The target is the PRC barrel domain of ribosome maturation factor RimM from Nitrosomonas europaea.

Target sequence: EDGYYWTDLIGISVVNMQGEPLGTVAGLFETGANDVLRVRLSGSSKDELIPFVDQVIRQVDLESRQITVDWELGY

Starting nanobody (VHH), numbered sequentially along the chain: QLQLVESGGGLVQAGGSLRLSCTASGSLSWAGWFRQGPGKEREFVAVINRSGTTTYYVDSVKGRFTISRDNAKNTLYLQMNSLKSEDTAVYYCAALSSSDSEQLYWGKGTRVTVSS

Folding the sequences together gives this model.
């Protein structure tokens, strides 16, 4: 990890590139050389998985507790 | 419990094509293809959102591989064109079940060998 543990991410707000809230971080799946961010969708019991790679994870701001992602939910 | 079964792997010459399939025993949410080459960690190849409208490809396969899905058949596909020897790996599908969002399910893998 780049200077933080995955537990530091739990509960952080996740927004898309337009600033629209998607949900909050519920966990992270380790898949080998890469990880997948698990996001509990706002107002839902469902989760979405988002590739934890630089092309998708555009900003991780632990001070403001927000992650900005280039990902859409597709529904 | 969701089950995933890959098929379509095999031996192919460089420049050739293969189409991998992953059939699920139930409805899928998020899904993707991963691969593990000799002596390497398992890595992303391609991932796709629930509706098939958003995809991510690792740079080494962009323009050559296409991920797609058929939700009516609970099936995920990977079309692999212009294969190179560095594409040699065991390919795994992985998916989140529509009914169980807490566990990522994995297939047993299908081997792709690209000869020069």
């Amino acid at each position: 990890e780049d200077g933080y543990y995955w537990t530091d991410l739990i509960g952080i707000s996740v927004v898309n590139m337009q600033g629209e809230p998607l949900g909050t971080v519920a966990g992270l799946f380790e898949t080998g050389a890469n990880d997948v961010l698990r996001v509990r969708l706002s107002g839902s019991s469902k989760d979405e998985l988002i590739p934890f790679v630089d092309q998708v994870i555009r900003q991780v701001d632990l001070e403001s507790r927000q992650i900005t992602v280039d990902w859409e939910l597709g529904y | 419990q969701l089950q995933l079964v890959e098929s379509g792997g095999g031996l192919v010459q460089a420049g050739g094509s293969l189409r991998l399939s992953c059939t699920a025993s139930g409805s899928l949410s998020w899904a993707g293809w991963f691969r593990q080459g000799p002596g390497k960690e398992r890595e992303f190849v391609a991932v796709i959102n629930r509706s098939g409208t958003t995809t991510y490809y690792v740079d080494s396969v962009k323009g050559r591989f296409t991920i797609s899905r058929d939700n009516a058949k609970n099936t995920l596909y990977l079309q692999m064109n212009s294969l190179k020897s560095e594409d040699t790996a065991v390919y795994y599908c992985a998916a989140l079940s529509s009914s169980d969002s807490e566990q990522l399910y994995w297939g047993k893998g299908t081997r792709v060998t690209v000869s020069s």

All structures here come from modelling, and the effects on binding are predictions drawn from them, not measurements.

## Round 1: N49Y + S101K

N49Y + S101K is a large predicted loss against the starting design, our first parent. In the parent, N49 rests against target W71 and hydrogen-bonds to the target E72 backbone, while S101 hydrogen-bonds to target D47. The variant cannot be placed reliably. Either larger side chain could disrupt a close polar fit.

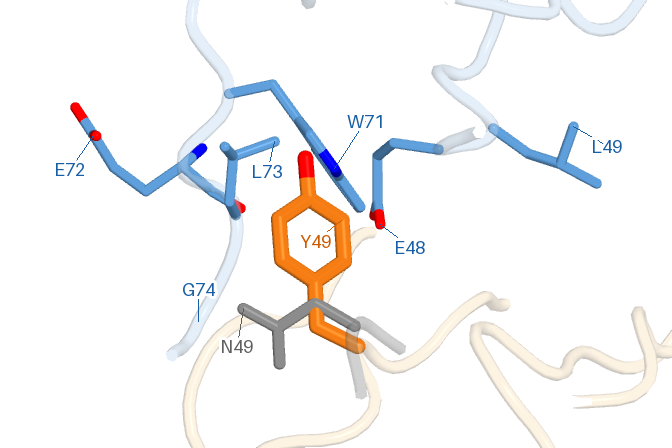
N49Y near target W71 and E72, with the variant laid onto the parent's pose, the old side chain gray, the new one orange and target residues blue. Throughout, dashed lines are the polar contacts of just the one model drawn; the text counts only contacts that most of the models share.

## Round 2: W30Y

W30Y underperforms in silico. The parent's tryptophan lies against target L49 and hydrogen-bonds to its backbone. Tyrosine has a different ring shape and places its donor elsewhere, so it may not reproduce that arrangement, though the variant's pose is too uncertain to tell.

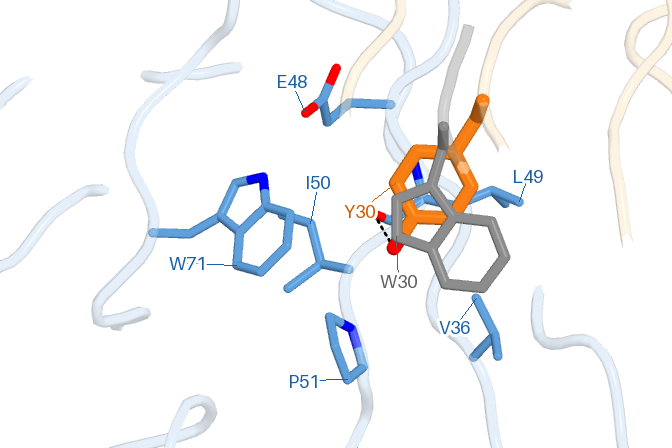
W30Y beside target L49, I50 and P51.

## Round 3: L96H

L96H is computed to be unfavorable. Leucine makes a hydrophobic contact with target L49, and a polar imidazole is plausibly a poor replacement there. No dependable pose emerges to show what the histidine does.

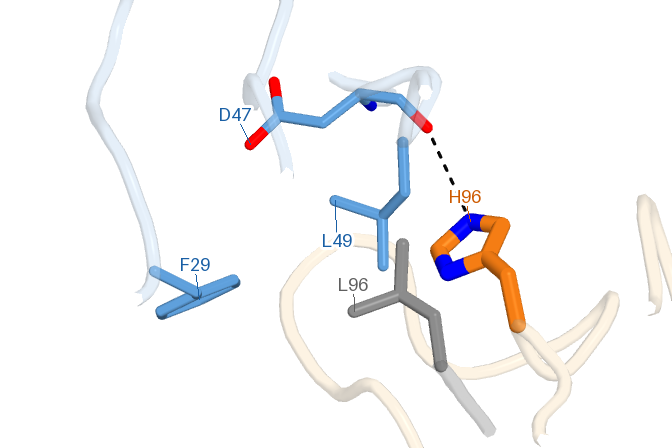
L96H among target F29, D47 and L49.

## Round 4: Y56R + S101I

Y56R + S101I leaves predicted binding about unchanged, and the parent stays. Y56 covers target V53, Q55 and V56; arginine keeps Q55 and forms a salt bridge with target D70. I101 gives up serine's hydrogen bond to target D47.

The binder also shifts, bringing its W30 against target I50, P51 and W71 while its F34 and E41 lose target T31 and A33. The gains and losses may simply cancel.

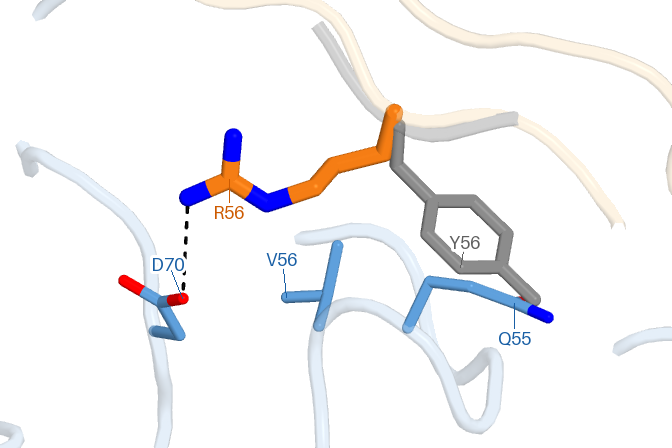
Y56R with target Q55, V56 and D70, the parent laid onto the new pose.

## Round 5: Q103T + L104E

With Q103T + L104E, the nanobody is expected to be a much weaker binder. The parent's Q103 only grazes target F29, whereas L104 sits against the ring. The variant has no trustworthy pose. A carboxylate beside phenylalanine is a likely cost, but it cannot be separated from the effect of Q103T.

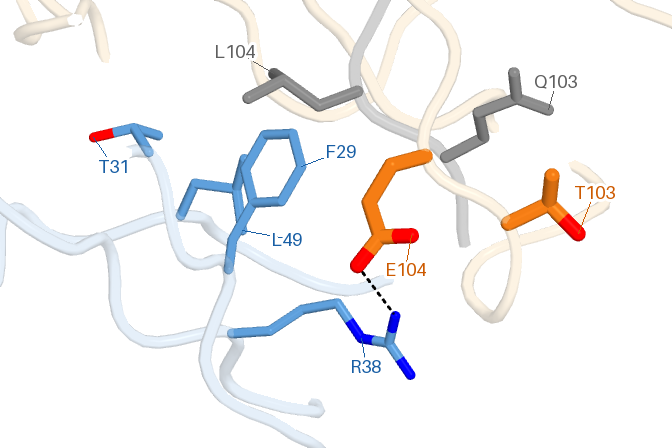
L104E and Q103T near target F29, T31, R38 and L49.

## Round 6: W30G + L104I

W30G + L104I outperforms the starting design in silico and becomes the parent. Glycine surrenders tryptophan's hydrogen bond and packing with target L49, while I104 keeps the contact with target F29.

Next to the glycine, binder S29 now hydrogen-bonds to the target D47 backbone. Binder F34 and E41 gain target V36 and G32, although R42 loses its bond to target T31 and S51 its packing against target G74. Removing the indole may let the binder settle against the target strand, but neither mutation is tested alone.

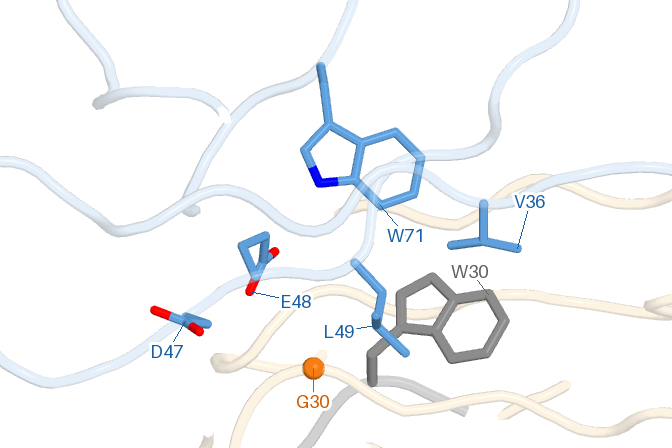
W30G facing target D47, E48 and L49.

## Round 7: G30K + T53H

G30K + T53H is computed to be strongly unfavorable. Both parent residues make only glancing contact, G30 with target D47 through L49 and T53 with target L73 and G74. The variant's placement is unresolved, so crowding is only an inference, but a residue that touches little need not have room to grow.

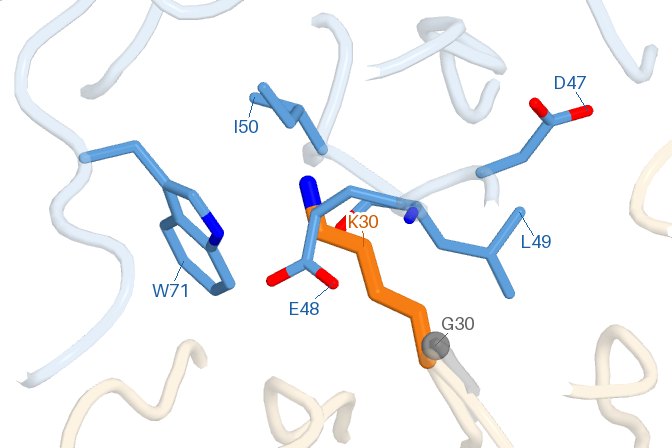
G30K near target D47, E48 and L49, with the variant laid onto the parent's pose.

## Round 8: S29G + S98D

S29G + S98D brings a predicted gain, and both mutations carry forward. S98 hardly reaches the target, but aspartate lies against target K46 and forms a salt bridge with it. G29 loses serine's bond to the target D47 backbone. Elsewhere, binder R42 recovers its bond to target T31, while F34 and R50 lose target V36 and L41. The new charge pair is a plausible benefit, though glycine's flexibility could also contribute.

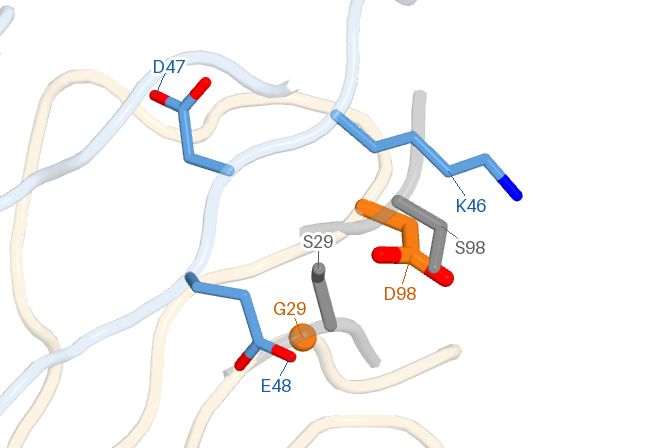
S98D and S29G beside target K46, D47 and E48.

## Round 9: S101W

S101W is expected to give a weaker binder. The backbone hydrogen bond to target R38 survives, but the side chain leaves target D47 to lie against target R40 and S45. Binder F34 and N49 also gain contacts, with target V36 and L73. These additions apparently do not repay the loss of serine's compact, hydrogen-bonded fit with D47.

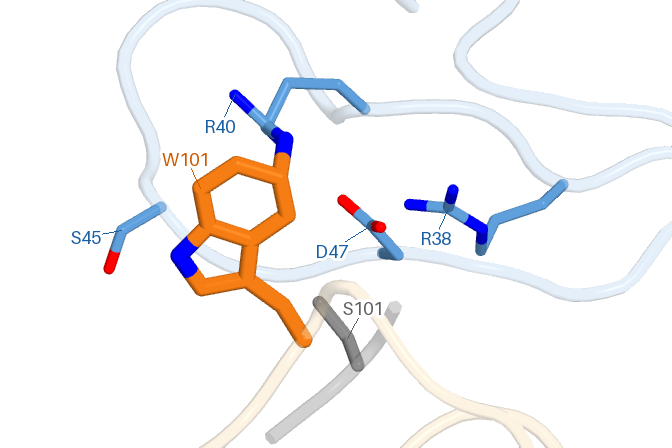
S101W among target R38, R40, S45 and D47.

## Round 10: V47W + D98L

V47W + D98L underperforms by a wide margin in silico. Tryptophan keeps valine's contacts with target P51 and W71 and adds target V36 and L49, while leucine abandons the salt bridge to target K46. Binder E41, R42 and R50 lose contacts too. The missing charge pair and a bulky ring disturbing the interface could both be responsible.

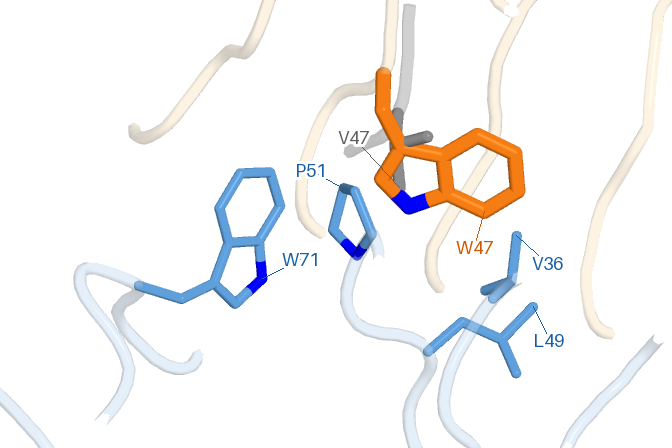
V47W against target V36, L49, P51 and W71.

## Round 11: T54N + I104L

T54N + I104L is computed to be roughly neutral and is not kept. Asparagine preserves threonine's contact with target W71 and its bond to the target E72 backbone, adding some packing there. Either isomer at binder position 104 touches target F29 and L49. This hints that W30G mattered more in round 6, although T54N clouds the comparison.

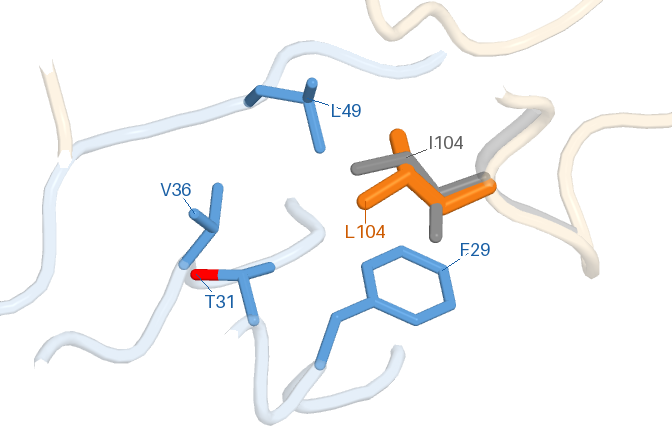
I104L near target F29, T31, V36 and L49.

## Round 12: G30Y

A large predicted loss follows from G30Y alone. Glycine just brushes target D47, E48 and L49, and with tyrosine no convincing complex forms. This parent probably needs glycine's small size or backbone freedom beside that strand. Size is not the whole explanation, since tyrosine also trails the larger tryptophan in round 2, perhaps because tryptophan's hydrogen bond offsets some of its bulk.

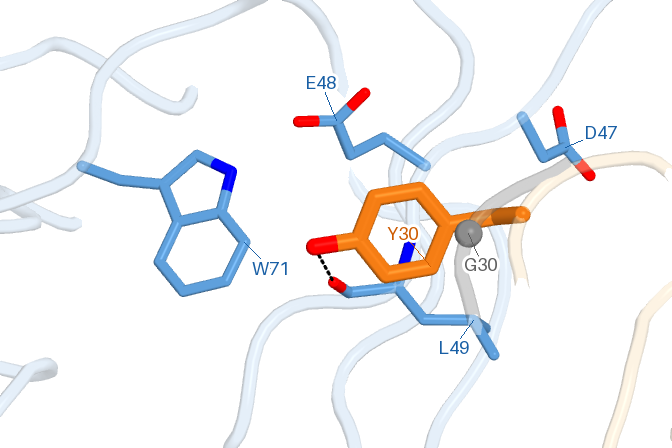
G30Y beside target D47, E48, L49 and W71.

## Round 13: R50W

R50W underperforms the parent in silico. It removes a positive charge close to target K46 while retaining the contacts with target K46 and E48, including the backbone hydrogen bond. Binder G30 gains a backbone bond to target D47 and T53 meets target G74, but S101 loses its hold on D47. That indirect loss may outweigh the relief of charge repulsion.

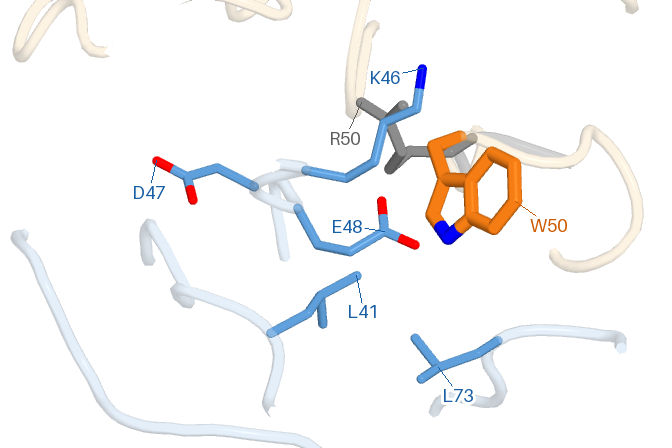
R50W near target K46, D47 and E48.

## Round 14: N49K + S101Q

The N49K + S101Q variant is expected to be a far weaker binder. Lysine still touches target W71 and reaches target E48, but lacks asparagine's bond to the target E72 backbone. Glutamine trades serine's bond to the target D47 side chain for bonds to the backbone of target S45 and D47. Binder R50, S51 and D98 all lose contacts, suggesting that the longer side chains unsettle their neighbors.

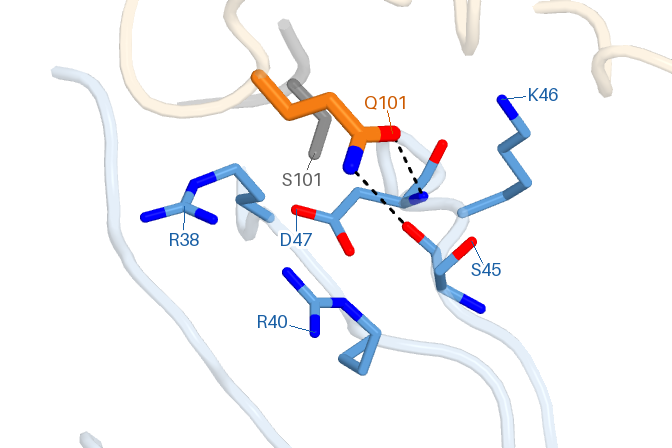
S101Q among target R38, S45, K46 and D47.

## Round 15: L96I

L96I is computed to be favorable, and this variant becomes the parent. Leucine touches target F29, R38, D47, E48 and L49; isoleucine retains F29, D47 and L49. The contacts alone do not explain the gain. The β-branched side chain may fit the hydrophobic patch better or steady the binder's own strand.

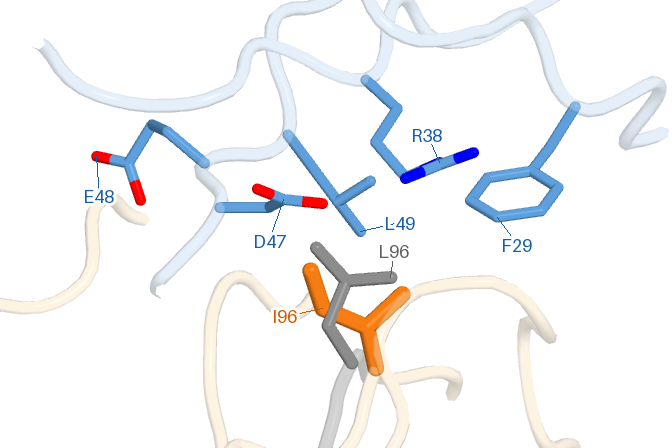
L96I with target F29, R38, D47, E48 and L49.

## Round 16: T55L + Y56M

T55L + Y56M produces a large predicted loss. Binder position 55 has little contact in either form. Y56, however, spans target P51, V53, Q55, V56 and W71, and methionine holds only V56 and W71. Binder F44 and R50 also lose target V36 and E48. Reduced coverage, with no salt bridge like arginine's in round 4, is a likely cause, though T55L may contribute.

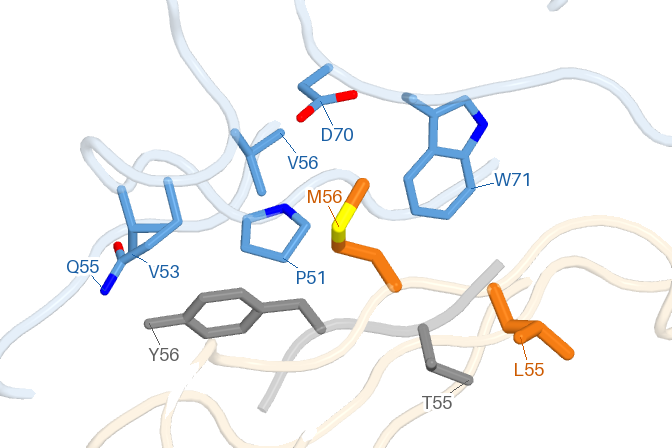
Y56M and T55L near target P51, V53, Q55, V56 and W71.

## Round 17: I48L + S51G

In silico, I48L + S51G underperforms the parent. Binder residue 48 only skims target W71 either way, and G51 still bonds to the target L73 backbone, through its own backbone. Binder T54 loses its hydrogen bond to target E72, so a looser loop or altered packing beneath it may be the cost.

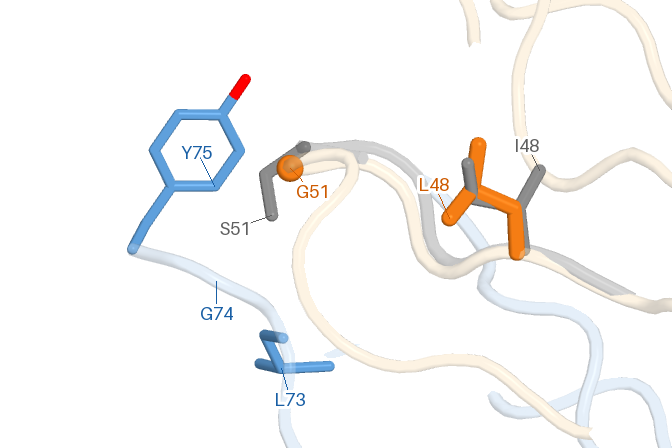
S51G and I48L with target L73, G74 and Y75.

## The final design and what the target wants

The best design is the round 15 variant, carrying S29G + W30G + L96I + S98D + L104I. It has a confidently modelled interface and is expected to be a much stronger binder than the start.

Final sequence: QLQLVESGGGLVQAGGSLRLSCTASGSLGGAGWFRQGPGKEREFVAVINRSGTTTYYVDSVKGRFTISRDNAKNTLYLQMNSLKSEDTAVYYCAAISDSDSEQIYWGKGTRVTVSS

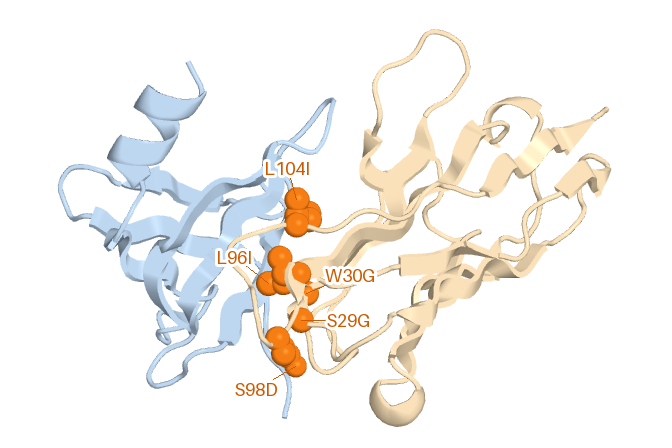
The final complex, with the target pale blue, the binder pale orange and the side chains that differ from the start as orange spheres.

The predictions favor hydrophobic coverage of two target patches. Binder F44, V47 and Y56 cover the surface around target P51, V53 and W71, where a broad aromatic at 56 fits well. Binder I96 and I104 meet the patch formed by target F29 and L49, with isoleucine preferred at 96 and leucine apparently also acceptable at 104. Binder F34, W106, E41 and R42 contact target T31 and A33, but their alternatives are untested.

Around these patches, the models favor mostly short polar side chains: N49, S51 and T54 along the backbone of target E72 and L73, S101 at target D47, and an acidic D98 opposite target K46. Binder R50 is preferred to tryptophan despite the nearby lysine, and glycine appears to suit binder position 30 best.

The predictions argue against bulk in place of G30, polar or charged groups facing target F29 and L49, and larger side chains that displace hydrogen bonds at binder positions 49 and 101. Several of these preferences rest on paired mutations, and the cleanest evidence is at positions 30, 50, 96 and 101.